Target, an isochorismatase-like domain-containing protein from Hypocreales: MSSKTNTADAHPPAKTALLLLDYQNYIVNMINPPEVQSKVVDSVAALLKAAREASAPIFHCHIDFETEPVPTSKLTDRWESALKPMLASSPEQGQEWPTLTPPSTAAANEHTVTKRPGCVSAMKSKDILSLLRDKYEVESIVMCGLITSGALVSTAREAADLGFVTTVVEDGCWDYNSDAHRVVIDSVVPMTAWVASLEEALKIYKI

Starting binder, a nanobody (VHH): QVQLVESGGGLVQPGRSLRLSCAASGYDFDYYDQAWYRQAPGKQRELVASILNGGITGYADSVKGRFTISRDNGKNTVYLQMNSLKPEDTAVYYCNVIDLNYWGQGTQVTVSS

A model of the two together, with the target as the first chain:
Amino acid sequence: MSSKTNTADAHPPAKTALLLLDYQNYIVNMINPPEVQSKVVDSVAALLKAAREASAPIFHCHIDFETEPVPTSKLTDRWESALKPMLASSPEQGQEWPTLTPPSTAAANEHTVTKRPGCVSAMKSKDILSLLRDKYEVESIVMCGLITSGALVSTAREAADLGFVTTVVEDGCWDYNSDAHRVVIDSVVPMTAWVASLEEALKIYKI
Amino acid sequence: QVQLVESGGGLVQPGRSLRLSCAASGYDFDYYDQAWYRQAPGKQRELVASILNGGITGYADSVKGRFTISRDNGKNTVYLQMNSLKPEDTAVYYCNVIDLNYWGQGTQVTVSS
Repeated sequence: MSSKTNTADAHPPAKTALLLLDYQNYIVNMINPPEVQSKVVDSVAALLKAAREASAPIFHCHIDFETEPVPTSKLTDRWESALKPMLASSPEQGQEWPTLTPPSTAAANEHTVTKRPGCVSAMKSKDILSLLRDKYEVESIVMCGLITSGALVSTAREAADLGFVTTVVEDGCWDYNSDAHRVVIDSVVPMTAWVASLEEALKIYKI
Repeated sequence: QVQLVESGGGLVQPGRSLRLSCAASGYDFDYYDQAWYRQAPGKQRELVASILNGGITGYADSVKGRFTISRDNGKNTVYLQMNSLKPEDTAVYYCNVIDLNYWGQGTQVTVSS
């Protein structure tokens, strides 16, 4: 009986949130070569378009660079030595990739939510759980994000633990460590969540 | 075993240039961010410049416009081009693999009139 409710297609698009994880400029700019970057970004854009057309709740999940990691976070060294100096020199690197940024005409159910540096899972974003559970009564989450071994896998496992049907769209995911990417997509995510191609994921949002 | 070996330091006159190199081995160089720090006598170690594994850079205000950090992933090497050197730049310069917390032994830069 539970197998009928544990797949994405068992839930209506209105209760199937799309989470886009950390498509901020400096992270997208790590993707190489350029044709891989274009393919990842175009896949995310296609998924975003489908979710908008289906009137699904959409969450652009970002790292909030106006805050700091907790002092006990291992990220504090990378924050102080790499990220802060980079952002001081090039603040636009902390902004979302332009073609993925919500237009001014975006619907009221398209949100940008933020987490403090050092939080890996997007489920730690401010207000995201109250929006998912209380406002939209979300039952299923479709997600993709950067990088696969970081925000993506942590968010997917936490979302599953929280009781959401969870689907990872692999075509929107990337990691600078290709071995880590492969292991996470093939072995780690499937333990608690579904993996879909872009083509399969677009069917989730068909009206 | 991780090794970071700085070179290129020396004694120079104000206004001159030096190029520091940091040769790295024992880890997957391409995957990690690199930084240059410096420590003057009696002072705390301070960040000079950093470079992300994707090539984007950051600088301390005191060196912005004068120093340039770069990396050559084919040679597992990080560089610091130091132009328009000032006496205040006198320090031991260290390279660092941020996420792995590895440090080189340092190279002395002395800027003296």

The site is mostly helical. On the target, one stretch presents K74, D77, R78, E80, S81, A82, L83, P85, M86, S89 and Q93, another presents Y26, N29 and M30, and a loop adds Y176 and N177. The nanobody meets this surface with all three CDRs and two framework residues: its Y37 hydrogen-bonds to target S81, and its L47 rests against target S81 and P85. Numbering is sequential along each chain and follows no antibody scheme.

Every structure and every effect on binding described here is computed, not measured.

## Mutant 1: S50R

Swapping S50 in CDR2 for arginine makes predicted binding much weaker. In the parent sequence, meaning the best design so far, the serine hydrogen-bonds to the backbone of target S81 and lies against A82. The mutant cannot be placed reliably on the target, probably because arginine is too long for a position so close to the helix. S50 stays.

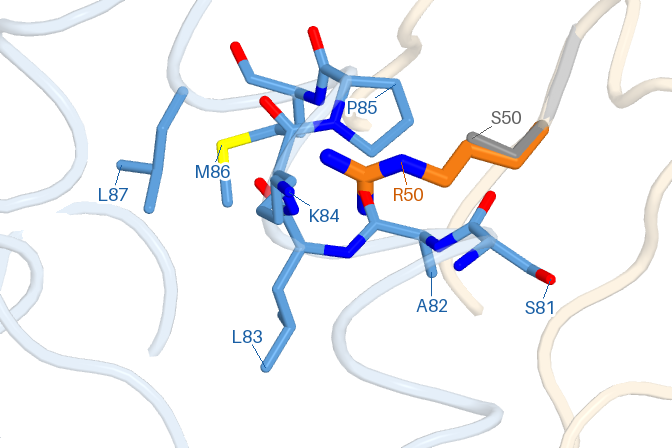
S50R laid onto the earlier design's pose near target S81, A82 and P85, with the old side chain gray, the new one orange and target residues blue. Each close-up shows one of several predicted models, with close polar atoms joined by dashes; the discussion ignores those that don't recur across predictions.

## Mutant 2: Y31L and I56T

With Y31L in CDR1 and I56T in CDR2, predicted binding is essentially unchanged. Leucine covers target Y176 and N177 as the tyrosine does. Threonine keeps the isoleucine's contacts with target M86 and Q93 but no longer reaches Y26, and elsewhere binder D99 loses its backbone hydrogen bond to target K74. Those contacts seem dispensable in this combination. Neither swap is carried forward.

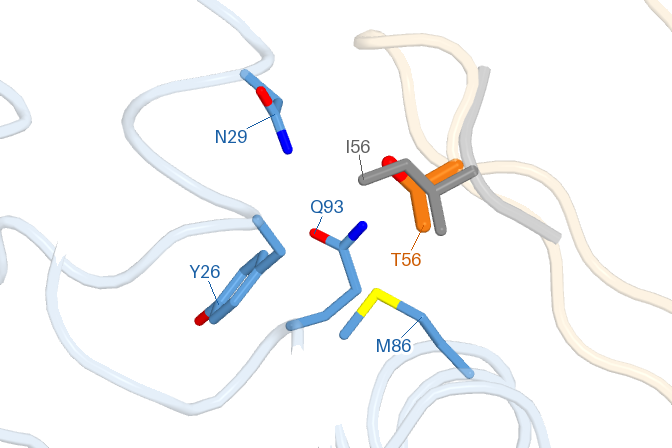
I56T with target Y26, N29, M86 and Q93.

## Mutant 3: G58T

G58T, in CDR2, brings a large predicted loss. The glycine only grazes target P85, M86 and S89, yet with threonine there is no dependable model of the complex. A likely reading is that the absence of a side chain lets the helix come close, though glycine may also favor a backbone shape the nanobody needs. The parent sequence keeps G58.

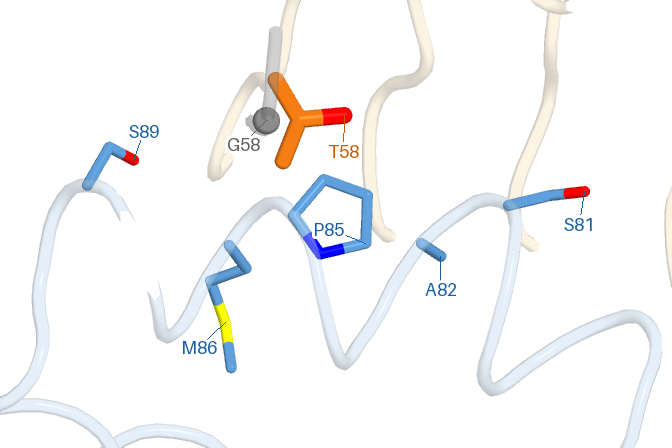
G58T with target P85, M86 and S89.

## Mutant 4: D99E

The CDR3 swap D99E is predicted to bind better. The aspartate lies against target R78 and makes a backbone hydrogen bond to K74. Glutamate gives up that bond, stays against R78 and forms a salt bridge with it, while binder S50 slips out of contact with target A82.

The charge is the same, so the gain plausibly comes from reach: an extra methylene brings the carboxylate to the arginine. Target R78 now pairs with both D33 and E99 of the binder, and this mutant becomes the parent sequence.

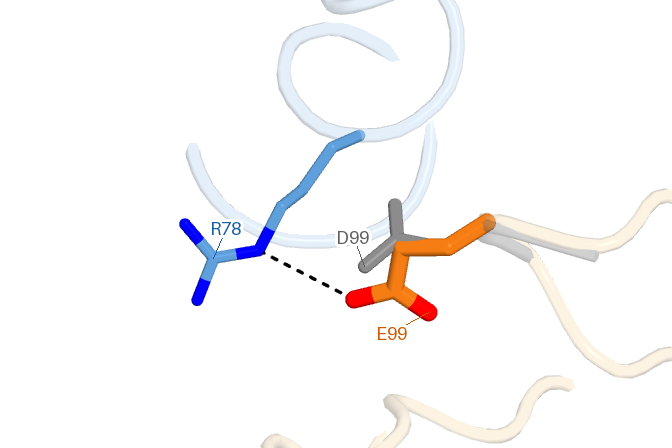
D99E with target R78.

## Mutant 5: I98Y and E99Y

Placing tyrosines at both 98 and 99 in CDR3 sharply reduces predicted binding. In the parent sequence, I98 sits against target D77, R78 and S81, and E99 pairs with R78. No credible bound arrangement emerges for the mutant. Added bulk and the loss of a negative charge could both contribute, and this pair alone cannot separate them. Both swaps are dropped.

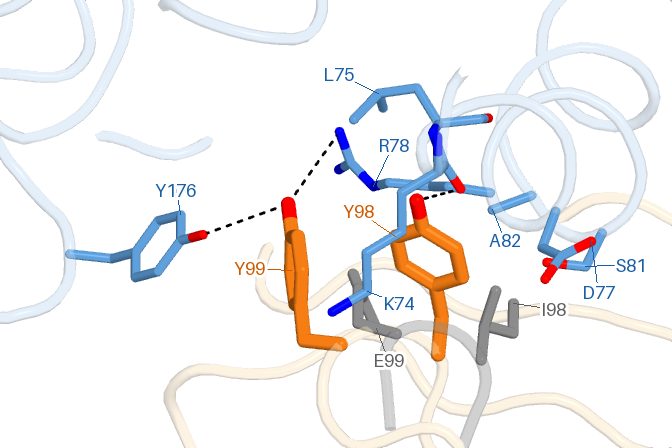
I98Y and E99Y with target K74, D77, R78 and S81.

## Mutant 6: L52V

Predicted binding is weaker with L52V in CDR2. Leucine spans target Y26, A82 and M86, a largely hydrophobic patch formed from both helical stretches. Valine still meets A82 and M86 but falls short of Y26, which suggests that the position needs length as well as nonpolar character. L52 is retained.

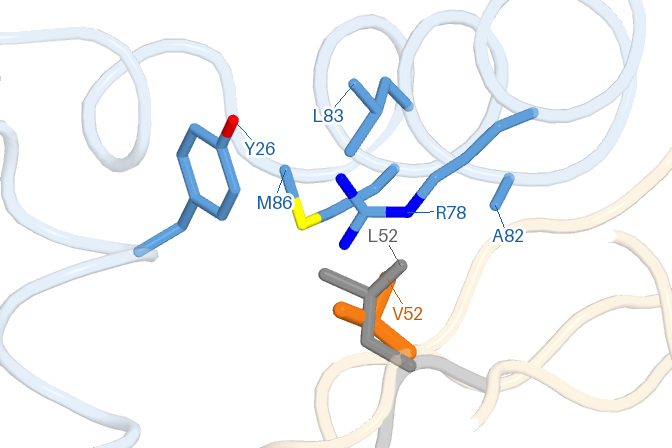
L52V with target Y26, A82 and M86.

## Mutant 7: Y59I

Y59I, in CDR2, leaves predicted binding about where it was. The tyrosine is at the rim of the interface, in marginal contact with target P85 and S89. The mutant gains a backbone hydrogen bond to S89 with no evident benefit, perhaps because an exposed bond merely replaces one to water. The parent sequence keeps Y59.

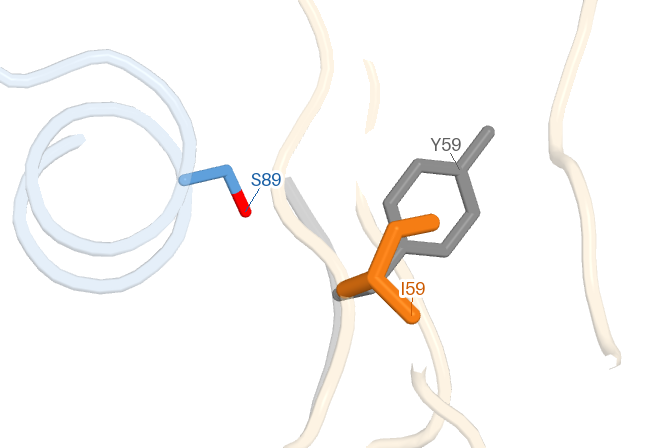
Y59I with target S89.

## Mutant 8: S50A

Alanine in place of S50 in CDR2 gives a predicted loss. Removing the hydroxyl removes the hydrogen bond to the backbone of target S81, and the alanine's contact with A82 apparently does not compensate. Read together with S50R, this suggests a position that needs a side chain both small and able to hydrogen-bond. Serine remains.

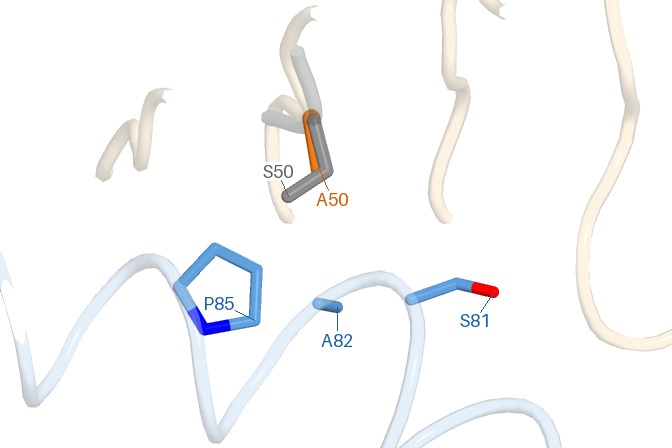
S50A with target S81, A82 and P85.

## Mutant 9: Y31F and N53L

Combining Y31F in CDR1 with N53L in CDR2 makes little difference to predicted binding. Phenylalanine holds the tyrosine's contacts with target Y176 and N177, as leucine does in mutant 2, so that packing seems not to need the hydroxyl. At binder position 53, leucine keeps the asparagine's contact with target Y176 and extends to M30, without a net gain for the pair. Neither swap is adopted.

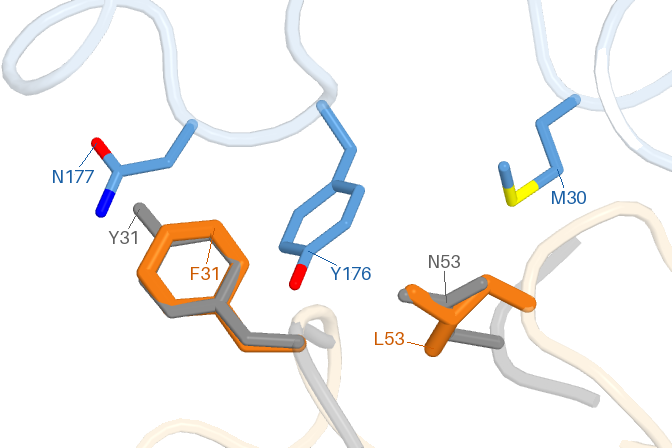
Y31F and N53L with target M30, Y176 and N177.

## Mutant 10: L52T and G58N

The CDR2 pair L52T and G58N is predicted to bind far worse. Its placement on the target is too uncertain to read contacts from. Threonine puts a shorter, more polar group where leucine covers target Y26, A82 and M86, and asparagine adds a side chain where glycine skims P85, M86 and S89. Both positions are sensitive to single swaps, so either could be responsible. The parent sequence stands.

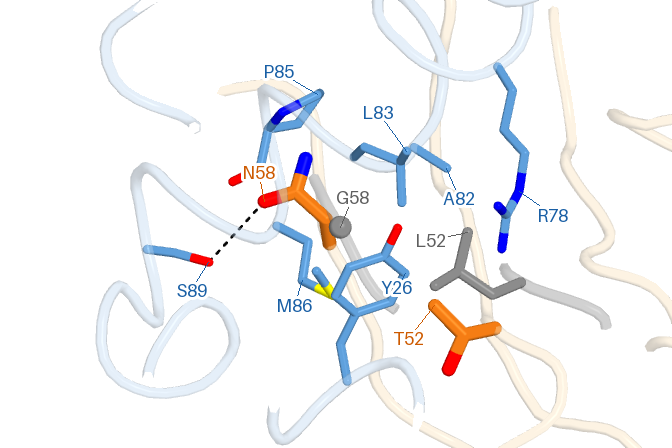
L52T and G58N with target Y26, A82, P85 and M86.

## Mutant 11: Y31F and G58N

Y31F in CDR1 together with G58N in CDR2 produces a large predicted loss, and no trustworthy complex. In mutant 9, F31 keeps the packing against target Y176 and N177, so suspicion falls on N58, although it is not tested alone. As with G58T, a side chain here may crowd the target helix around P85 and M86. Both swaps are discarded.

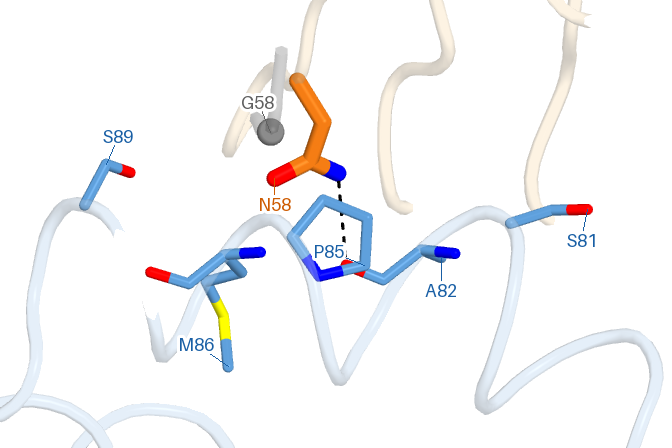
G58N with target P85, M86 and S89.

## Mutant 12: D33N and N53D

Predicted binding is reduced by D33N in CDR1 with N53D in CDR2. In the parent sequence, D33 forms a salt bridge with target R78 and touches A82, while N53 leans on target Y176. The mutant docks differently: N33 hydrogen-bonds to Y176, and D53 only brushes R78. An acid at 53 thus appears not to replace the one at 33, though the changed orientation makes the swaps hard to judge separately. Neither is kept.

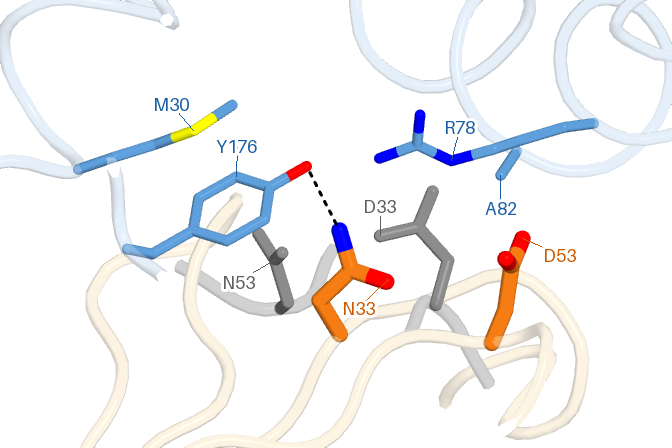
D33N and N53D with target M30, R78, A82 and Y176.

## Mutant 13: D33Q

On its own, the CDR1 swap D33Q makes predicted binding far weaker. The modelled complex is unreliable, so the explanation rests on what is removed: the aspartate's salt bridge with target R78 and its fit against A82. Glutamine is both neutral and longer. This result and mutant 12 are consistent with a need for a short acid, and D33 stays.

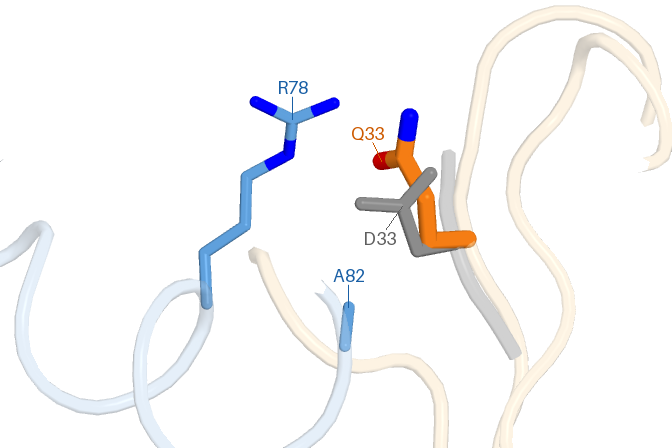
D33Q laid onto the earlier design's pose, with target R78 and A82.

## Mutant 14: T57F

With T57F in CDR2, the nanobody is predicted to bind much worse. Threonine makes only glancing contact with target M86 and S89, and the mutant has no well-defined position on the target. The contacts do not explain a loss this large. T57 is retained.

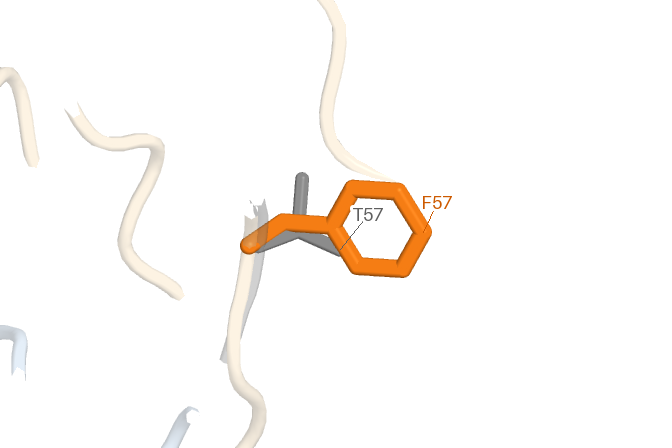
T57F, with no target residue close enough to be drawn.

## Mutant 15: G54N and I56L

G54N and I56L, both in CDR2, improve predicted binding. Where glycine scarcely reaches target M30, asparagine packs against it and hydrogen-bonds to the backbone of target Y26. Leucine keeps the isoleucine's partners, target Y26, M86 and Q93, and binder N53 loses its contact with target Y176.

The new contacts of N54 are a plausible source of the gain, but leucine may also fit its patch better, and neither swap is tested alone. Both enter the parent sequence, joining E99.

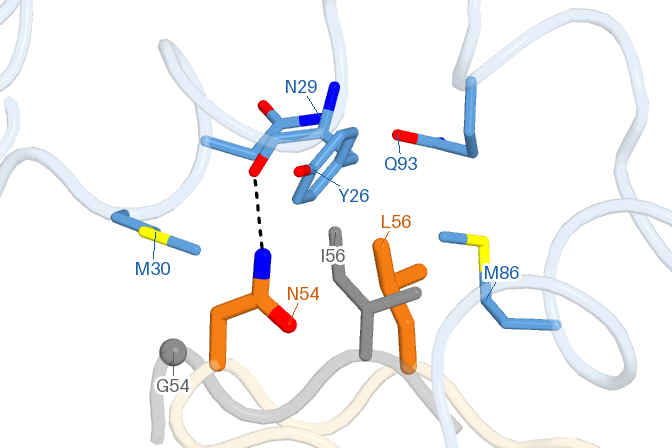
G54N and I56L with target Y26, M30, M86 and Q93.

## Mutant 16: E99Y

The single CDR3 swap E99Y causes a large predicted loss. Tyrosine lies against target K74 and L75 instead of R78, so the salt bridge is gone, and neighboring binder I98 loses contact with target D77. Aromatic packing appears to be a poor substitute for an acid beside R78. This swap could also account for mutant 5, leaving the effect of I98Y unknown. E99 stays.

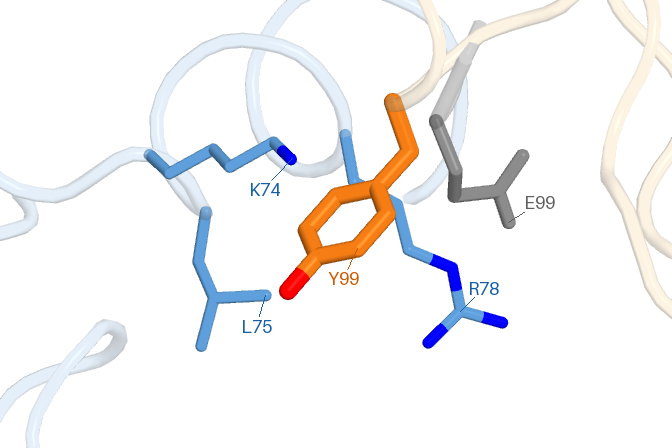
E99Y with target K74, L75 and R78.

## Mutant 17: N54F and E99Y

When N54F in CDR2 accompanies E99Y in CDR3, predicted binding is much weaker. Phenylalanine rests on target Y26 and M30 but cannot make the asparagine's hydrogen bond. Y99 abandons target R78 and only skirts K74 and L75. Because E99Y alone gives a large loss, the most that can be said of F54 is that it does not rescue it. Neither swap is carried forward.

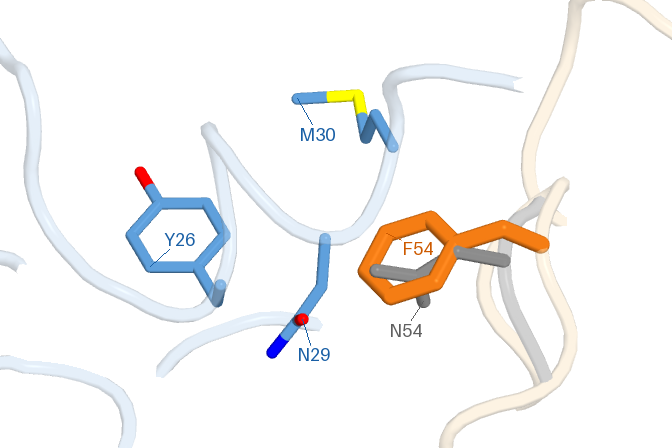
N54F with target Y26, N29 and M30.

## The resulting design

The best design overall is mutant 15, which carries G54N, I56L and D99E. It is predicted to bind far better than the starting nanobody, with moderate confidence in the modelled interface.

Final sequence: QVQLVESGGGLVQPGRSLRLSCAASGYDFDYYDQAWYRQAPGKQRELVASILNNGLTGYADSVKGRFTISRDNGKNTVYLQMNSLKPEDTAVYYCNVIELNYWGQGTQVTVSS

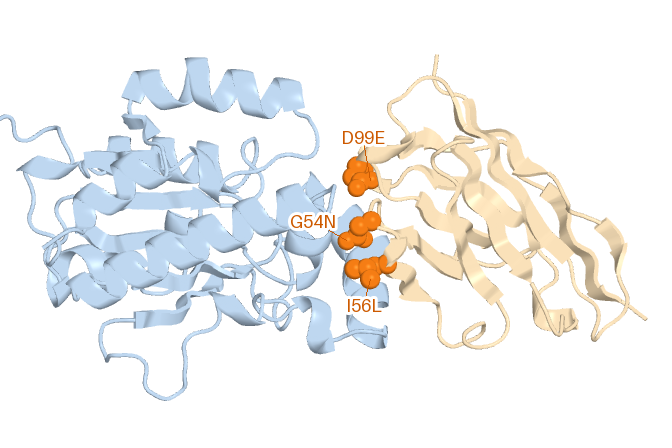
The whole final complex, with the target pale blue, the binder pale orange and the side chains that differ from the start as orange spheres.

## What this target wants

The predictions favor acids on the binder around target R78: aspartate at 33 and glutamate at 99, each forming a salt bridge. Along the same helix they favor a small hydrogen-bonding serine at binder position 50, facing the backbone of target S81. Binder Y37, L47 and I98 also contact S81, though none is varied alone.

Over target Y26 and M86, the favored binder residues are aliphatic and long enough to span the patch, notably leucine at 52. Leucine at 56 and asparagine at 54 are favored as a pair, with the asparagine reaching target M30 and the Y26 backbone. Binder positions 31, 53 and 59 look more permissive, accepting the hydrophobic swaps in mutants 2, 7 and 9 with no clear predicted change.

The predictions argue against neutralizing binder position 33, putting tyrosine at 99, shortening 52, and either greatly enlarging 50 or removing its hydroxyl. They also favor leaving T57 and G58 alone: both make little contact with the target, yet every mutant that alters either shows a large predicted loss.